# Designing an antibody against an AsnC family protein

The target is an AsnC family protein from Mycobacteriales, possibly just one domain of it. The site spans several strands, which mix hydrophobic and charged side chains, and their neighboring loops.

Target sequence: MVQEVIGVEYVFVVRARMSDRAASAFPELVAEYSRARGTTSLFGTIVDQSQLRSIMARLDTMAFEIIEVRQLPSVAPGTTGRPRI

Starting antibody Fv: VH: QVQLVQSGAEVKKPGASVKVSCKASGYTFTSYNLHWVRQAPGQGLEWMGYINPSGGDTKYAQNFQDRVTMTRDTSISTAYMELSRLRSDDTAVYYCARGKHPNTSTSPFAYWGQGTTVTVSS VL: DIVMSQSPSSLSASVGDRVTITCKSSQSLYDKYRDINYLAWYQQKPGKSPKLLIYWADYLASGVPDRFSGSGSGTDFTLTISSLQPEDFATYYCQQTYSGSTFGQGTKLEIK

Here is the predicted structure of the unmutated complex.
Amino acid sequence: MVQEVIGVEYVFVVRARMSDRAASAFPELVAEYSRARGTTSLFGTIVDQSQLRSIMARLDTMAFEIIEVRQLPSVAPGTTGRPRI
Amino acid sequence: QVQLVQSGAEVKKPGASVKVSCKASGYTFTSYNLHWVRQAPGQGLEWMGYINPSGGDTKYAQNFQDRVTMTRDTSISTAYMELSRLRSDDTAVYYCARGKHPNTSTSPFAYWGQGTTVTVSS
Amino acid sequence: DIVMSQSPSSLSASVGDRVTITCKSSQSLYDKYRDINYLAWYQQKPGKSPKLLIYWADYLASGVPDRFSGSGSGTDFTLTISSLQPEDFATYYCQQTYSGSTFGQGTKLEIK
Repeated sequence: MVQEVIGVEYVFVVRARMSDRAASAFPELVAEYSRARGTTSLFGTIVDQSQLRSIMARLDTMAFEIIEVRQLPSVAPGTTGRPRI
Repeated sequence: QVQLVQSGAEVKKPGASVKVSCKASGYTFTSYNLHWVRQAPGQGLEWMGYINPSGGDTKYAQNFQDRVTMTRDTSISTAYMELSRLRSDDTAVYYCARGKHPNTSTSPFAYWGQGTTVTVSS
Repeated sequence: DIVMSQSPSSLSASVGDRVTITCKSSQSLYDKYRDINYLAWYQQKPGKSPKLLIYWADYLASGVPDRFSGSGSGTDFTLTISSLQPEDFATYYCQQTYSGSTFGQGTKLEIK
């Protein structure tokens, strides 16, 4: 039986417009481009250090300039919806 | 390609109920919240609530809390909105809409059904 | 419930004009942890479903011309059309998705 996994939400910011093909290499993340900032932010829940390193390695292999990696706290109490699984 | 197809127009009398369906295709139905929004003739958009199709959890706008029920059937990728105790001012076009982002209730609405006209008259 | 107030309620403009529409929320829409404002803008033409233009206050939705832009943070937001085109005559709505959802009353943009 697979136990329900509780992860920590992260954001990864790269200085590039990420193509749809490149973004598809990160199915565990939501990628959104900001024209105003010239950056792509990738949001997602990371379940362990191995997944974090895998994401960092994929970004590095694809030659994206990582400008920020940030661990996010739990969503504030007013947020609706279930915890992510 | 994401598509939301709604049921056809309805004519109802005051006091009745209406149930509008929204059939989804082109994506994993259980991964995105579906929202219901209505628009009375010549008026603005009014959010009614959402359903999370994975577990069936709902959130309703306060104005509809005691009259609306949102459900889904995951086997046919279809969401439903039922509004009871209809009044003439419930005459409106009713839309279903899907969030842009999976697994969140804070997403903007990137995909919309074509709308269902519900007319309530005596 | 978060109240969304748009202004103006209607406006007349000519092709080529710069147009601004404002939206105010009764509470802050800013998520300091994600650096996101949960504010979207929609365009709606008569008889049609709304179309997403802007999300997270200043992110341009896919397929939307770059003459559309959004700005603002917290409680005060603006939609700008830098050079109005004939196809831009429509009604525009702001929306909060911070807690539930609420739309502004709409701004009708008409040809002068």

All structures and outcomes here come from computation, and none has been measured. Numbering is sequential along each chain and follows no antibody scheme. Antibody residues carry a VH or VL label, and unlabelled residues belong to the target.

In the starting model, Glu32 is surrounded by VH Lys100, VH His101, VL Tyr55, VL Trp56 and VL Tyr59. VL Arg34 pairs with Glu9, and VL Asp58 with Arg37. Each variant is built on the best design so far, the current lead, and compared with it.

## CDR-H3 and the light-chain loops

Variant 1, VH T104S + VL Y33D, is expected to help and becomes the current lead. VH Ser104 only grazes Arg84, as the threonine did. VL Asp33 keeps the tyrosine's contact with Pro73 and adds a hydrogen bond to Ser74 and a backbone hydrogen bond with Arg70. Nearby, VL Asp31 settles against Pro77 and VL Arg34 against Ala76. The gain may come from CDR-L1, though the two changes are not tested separately.

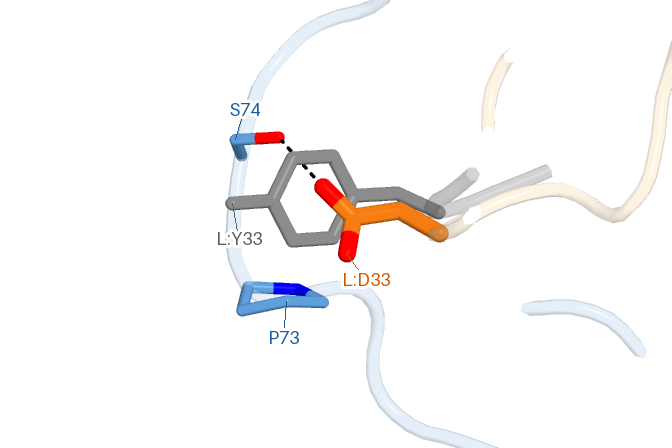
VL Y33D, with the old side chain in gray, the new one in orange, and target Pro73 and Ser74 in blue. Dashes in these pictures mark polar contacts in a single prediction; the text goes by what most predictions agree on, which may be fewer bonds.

With variant 2, VH S105L + VL Y59K, predicted affinity decreases sharply. In the current lead, VH Ser105 skims Pro77 to Thr79, while VL Tyr59 lies across Glu32, Tyr33 and Ser34. A flexible lysine may be a poor substitute for that flat ring, but the variant yields no reliable pose in which to check.

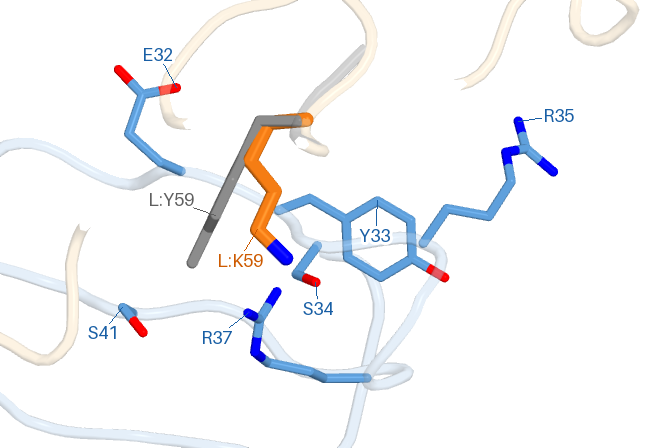
VL Y59K, laid onto the earlier design's pose, near target Glu32, Tyr33 and Ser34.

Variant 3 combines VH Y50H + VH P102W and is far inferior by the score. VH Tyr50 hardly reaches Gly78, whereas VH Pro102 rests on Val30. Trading a compact, rigid proline for tryptophan could reshape or crowd CDR-H3, although the new complex is too uncertain to show this.

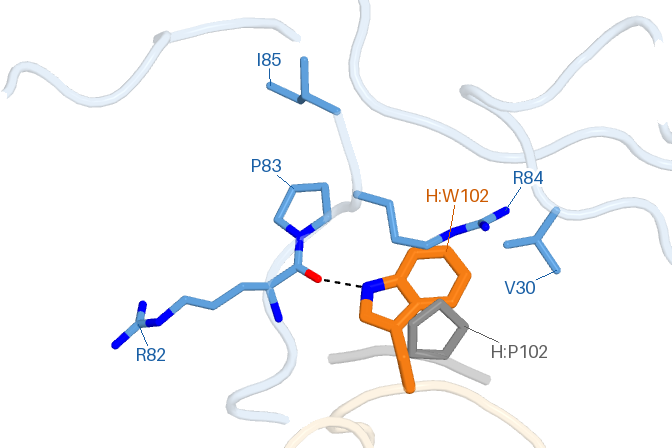
VH P102W with target Val30 and Arg82 to Ile85.

For variant 4, VH P102H + VL R34K, the modelled interaction gets much weaker. Alongside the proline on Val30, it replaces a busy residue: VL Arg34 pairs with Glu9, lies against Phe43, Leu72 and Ala76, and hydrogen-bonds to the Ser74 backbone. Lysine keeps the charge but lacks arginine's flat array of hydrogen-bond donors. No dependable pose emerges, and either change could be responsible.

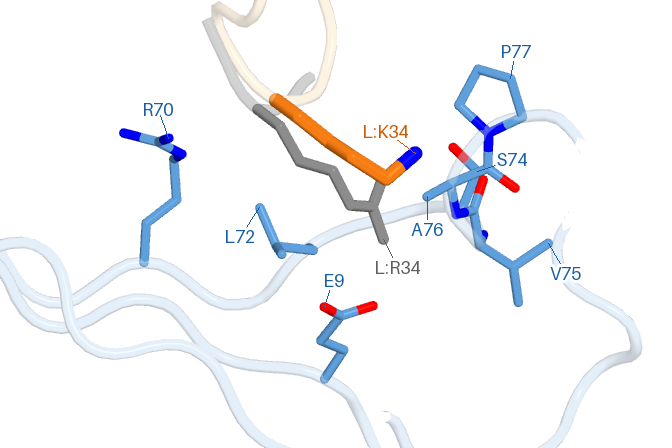
VL R34K, superimposed on the earlier design's pose, with target Glu9, Leu72, Ser74 and Ala76.

Variant 5, VH T106M + VL Y98V, is computed to be unfavorable. Both original residues press against Pro77. Afterward, the methionine only brushes Ile85 and the valine has no lasting contact. The antibody shifts, and VL Tyr38 also leaves Pro77 while VL Arg34 leaves Ala76. A looser hold on this target loop probably explains the loss.

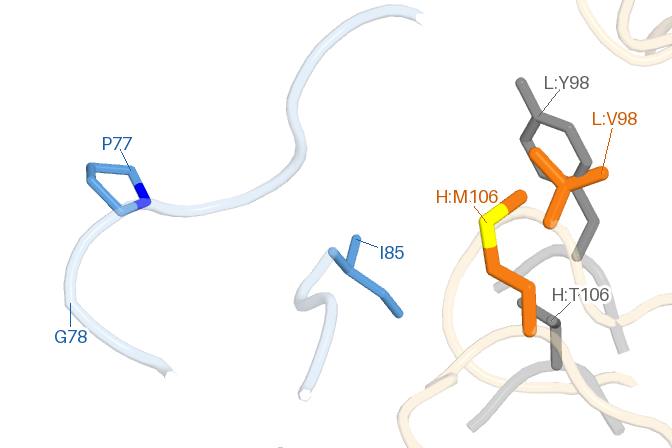
VH T106M + VL Y98V with target Pro77, Gly78 and Ile85.

## Around target Glu32 and Val30

The changes in variant 6, VH K100H + VL D33F, are expected to hurt. The lysine's salt bridge to Glu32 becomes a hydrogen bond from histidine, which is usually neutral and likely a weaker partner for a carboxylate. VL Phe33 keeps the Arg70 and Pro73 contacts but loses the bond to Ser74. VH His101 also slips off Val30, and VL Arg34 off Phe43 and Ala76.

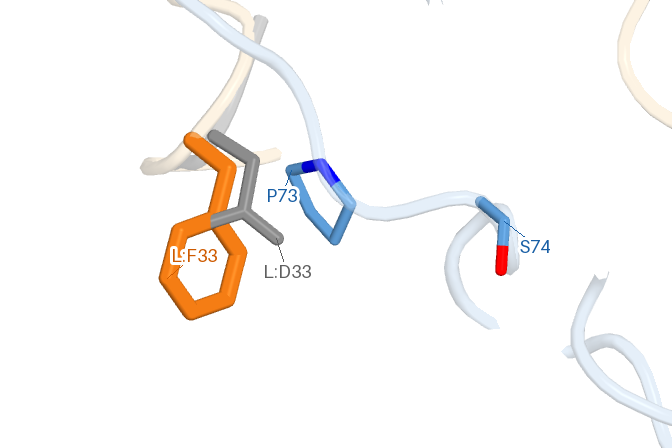
VL D33F beside target Pro73 and Ser74.

Variant 7 brings VH T106M + VL Y59Q, and predicted affinity decreases steeply. The threonine had leaned on Pro77, and the tyrosine on Glu32 to Ser34. Glutamine is polar but offers no ring to cover that strand. The variant cannot be placed reliably, and since VH T106M also appears in variant 5, the blame may be shared.

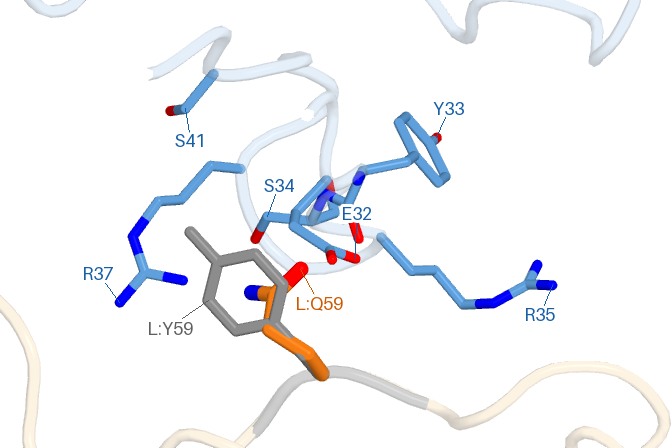
VL Y59Q, overlaid on the earlier design's pose, near target Glu32, Tyr33 and Ser34.

Variant 8, VH H101N + VH N103I, is inferior by the score. VH Asn101 preserves the histidine's hydrogen bond to Glu32 but not its packing against Val30, and VH Ile103 gives up faint contacts with Arg82 and Arg84. VH Pro102 also leaves Val30 and VL Arg34 leaves Phe43. A new contact between VL Asp58 and Ala36 apparently cannot offset the lost hydrophobic packing.

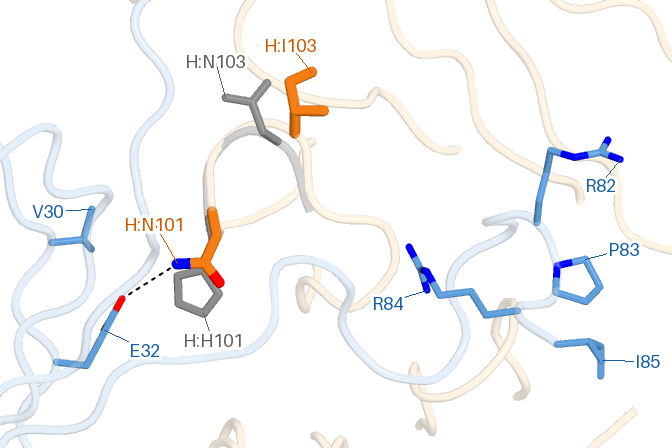
VH H101N + VH N103I with target Val30, Glu32, Arg82 and Arg84.

In variant 9, VH H101Y + VL D33F, the modelled interaction gets weaker. VH Tyr101 still bonds to Glu32, but in a shifted pose it rests on Glu32 and Ile85 instead of Val30. VL Phe33 again lacks the Ser74 bond. VH Pro102 loses Val30, VL Asp31 loses Pro77 and VL Arg34 loses Phe43. Both histidine replacements suggest that bonding to Glu32 is only part of that residue's job.

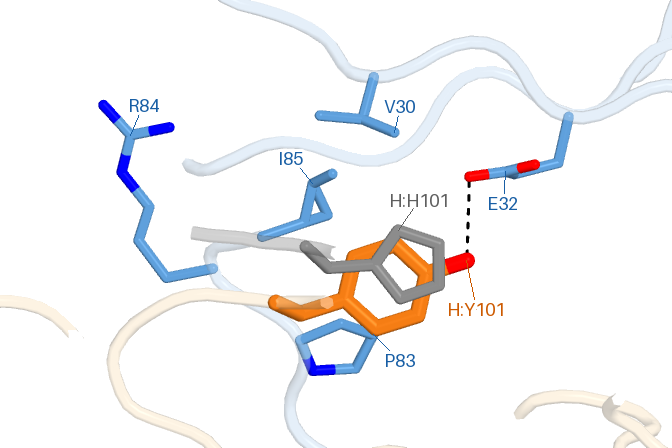
VH H101Y with target Val30, Glu32 and Ile85.

## Along the target's C-terminal loop

Variant 10 pairs VH N103I + VH S105V and is computed to be unfavorable. Glancing contacts become real packing, with isoleucine on Arg84 and valine on Thr79. However, VH His101 comes away from Val30 and VL Arg34 from Phe43, so packing on the loop may be a poor trade for packing on the strands.

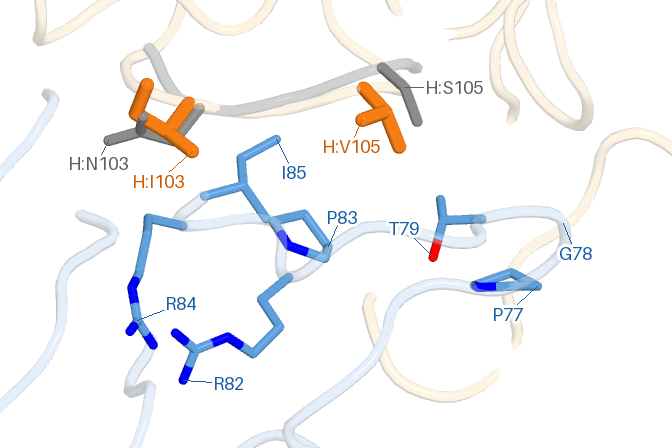
VH N103I + VH S105V near target Thr79 and Arg84.

Variant 11, VH N103D + VH S105N, leaves predicted affinity about unchanged and is not kept. These polar side chains also move up against Arg84 and Thr79, this time without losses elsewhere. That suggests the added contacts are worth little in themselves.

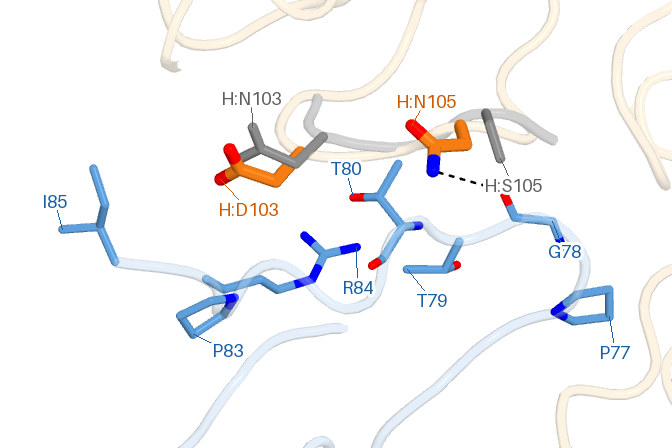
VH N103D + VH S105N near target Thr79 and Arg84.

Variant 12, VH N103E + VL D31M, is expected to hurt badly. VH Asn103 had only fleeting contact with Arg82 and Arg84, and VL Asp31 sat against Pro77. Glutamate near two arginines looks attractive, but no trustworthy pose results, and the contacts do not explain so large a drop.

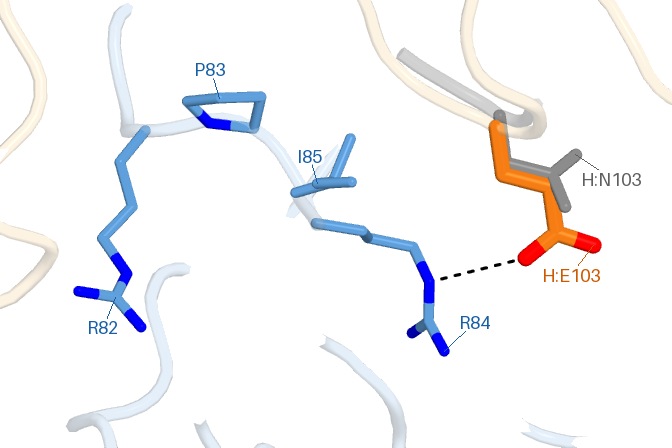
VH N103E beside target Arg82 to Ile85.

## Between the strands and the loop

With variant 13, VH S104W + VL D33Y, predicted affinity increases greatly, making this the current lead. Where serine just reached Arg84, VH Trp104 lies against Val30, Phe43 and Thr79, its broad ring linking the hydrophobic strand surface to the loop. The restored VL Tyr33 loses the Ser74 bond, keeps the backbone bond with Arg70, and spreads over Leu72, Pro73, Ala76 and Pro77.

The pose shifts too. VH Ser105 gains a backbone-to-backbone hydrogen bond with Thr79, while VL Arg34 meets Thr79 and bonds to the Pro77 backbone. VH Pro102 releases Val30, VL Asp31 releases Pro77 and VL Arg34 releases Ala76, but the incoming rings cover those spots. They may work together, as tyrosine reaches more of the loop here than at the start.

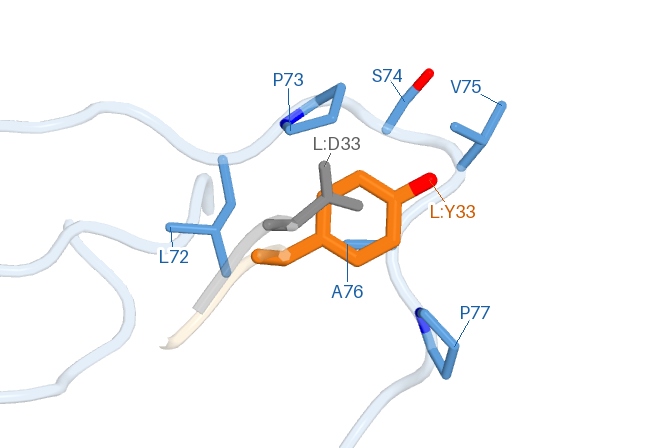
VL D33Y against target Leu72 to Pro77.

Variant 14, VH N33P + VH T106A, is inferior to the new lead by the score. Neither residue at VH 33 holds on to the target, and alanine drops the threonine's light touch on Thr79. VH Ser105 and VL Arg34 lose their backbone bond and packing with Thr79, respectively, though VL Asp35 gains a salt bridge to Arg37. The harm looks indirect, perhaps through loop shape.

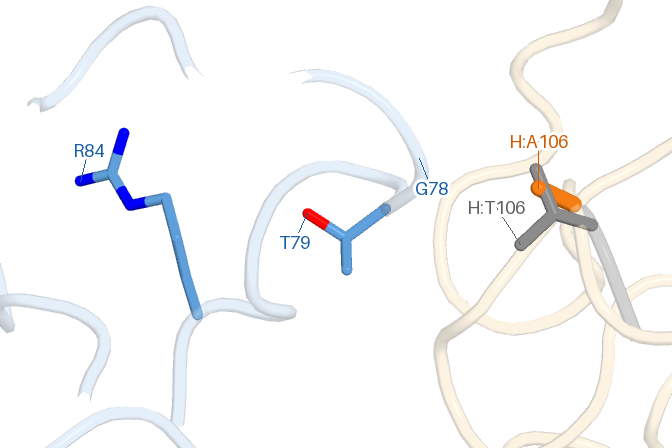
VH T106A with target Gly78, Thr79 and Arg84.

In variant 15, VH W104Y + VL Y33D, the modelled interaction gets far weaker. VH Tyr104 hydrogen-bonds to Glu9 instead of covering Val30, Phe43 and Thr79, and VL Asp33 retains only Arg70 and Pro73. The shifted pose sheds the loop contacts that VH Ser105 and VL Arg34 had gained, and new ones, including a VL Asp35 salt bridge to Arg37, do not appear to compensate. VL Y33D was also part of the favorable first variant, so its value may depend on the residue at VH 104.

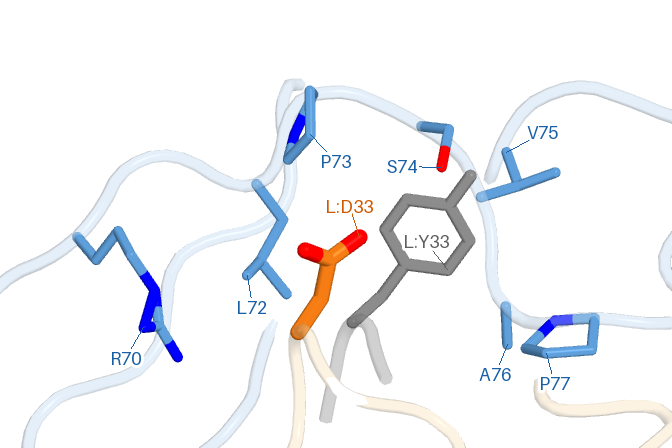
VL Y33D with target Arg70 and Leu72 to Pro77.

Variant 16, VH D57Y + VL Y59I, is computed to be strongly unfavorable. The VH change removes only a marginal contact with Arg82. VL Ile59 merely skims Glu32 and Tyr33, where tyrosine covered both plus Ser34, suggesting that hydrophobicity alone cannot replace the ring. Thr79 also loses its packing with VH Trp104 and backbone bond with VH Ser105, and VL Tyr33 leaves Leu72.

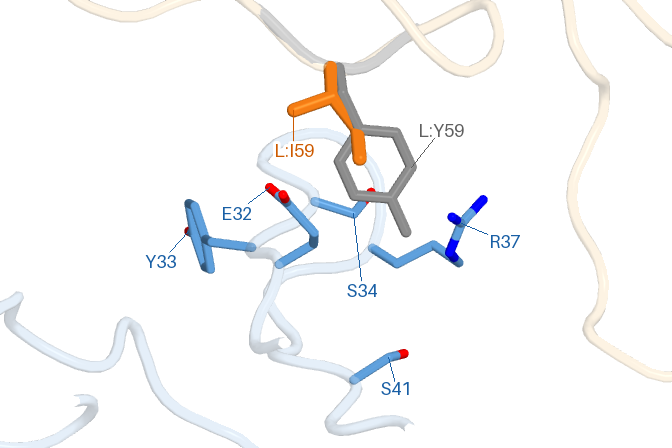
VL Y59I beside target Glu32, Tyr33 and Ser34.

For variant 17, VH W104R + VH T106S, predicted affinity decreases greatly. VH Arg104 forms a salt bridge with Glu9 but abandons Val30, Phe43 and Thr79, while VH Ser106 loses a faint Thr79 contact. As the pose moves, VL Arg34 gains a bond to the Pro73 backbone, VH Ser105 loses its Thr79 bond, and VL Tyr33 leaves Leu72 and Ala76. As in variant 15, a polar link to Glu9 seems a poor exchange for tryptophan's packing.

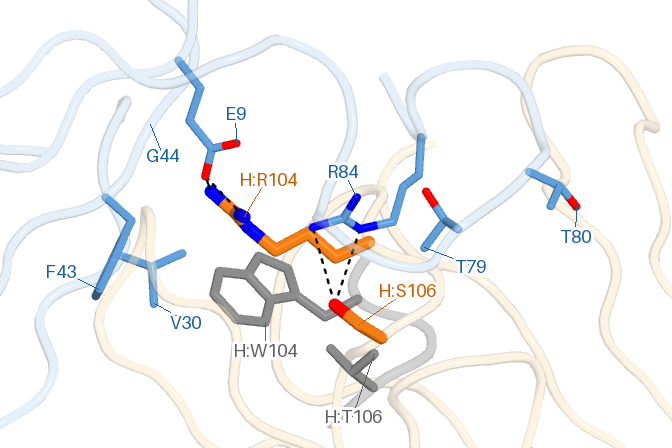
VH W104R + VH T106S with target Glu9, Val30, Phe43 and Thr79.

## The whole interface

The best design overall is variant 13: VH: QVQLVQSGAEVKKPGASVKVSCKASGYTFTSYNLHWVRQAPGQGLEWMGYINPSGGDTKYAQNFQDRVTMTRDTSISTAYMELSRLRSDDTAVYYCARGKHPNWSTSPFAYWGQGTTVTVSS VL: DIVMSQSPSSLSASVGDRVTITCKSSQSLYDKYRDINYLAWYQQKPGKSPKLLIYWADYLASGVPDRFSGSGSGTDFTLTISSLQPEDFATYYCQQTYSGSTFGQGTKLEIK

Because VL 33 returns to tyrosine, it differs from the start only by VH T104W. That one change therefore accounts for a large increase in predicted affinity over the start. The modelled interface is moderately confident.

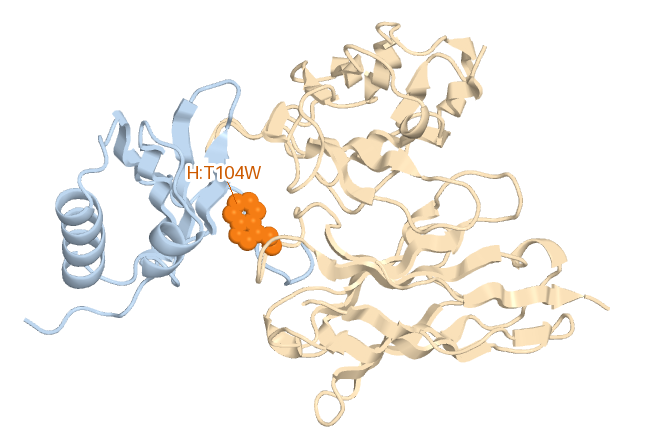
The final complex, with the target in pale blue, the antibody in pale orange, and the VH T104W side chain as orange spheres.

Above all, the predictions favor tryptophan at VH 104, spanning Val30, Phe43 and Thr79. Alongside it, they favor tyrosine at VL 33 over Leu72 to Pro77, arginine at VL 34 joining Glu9 to the loop, and a CDR-H3 shape that lets VH Ser105 bond to the backbone of Thr79 and Thr80.

Around Glu32, the favored design has a positive charge at VH 100, a histidine at VH 101 that also reaches Val30, and a tyrosine ring at VL 59. VL Ile36, VL Tyr55, VL Trp56 and VL Asp58 complete the interface but are never varied.

The predictions argue against nonaromatic replacements for VL Tyr59, against trading the packing of VH Trp104 for a bond to Glu9, and against loop contacts gained at the cost of Val30 and Phe43. They also suggest leaving VH Pro102 and VH Thr106 alone, despite their small direct role in the final pose. These cautions come from paired changes, so each remains an inference.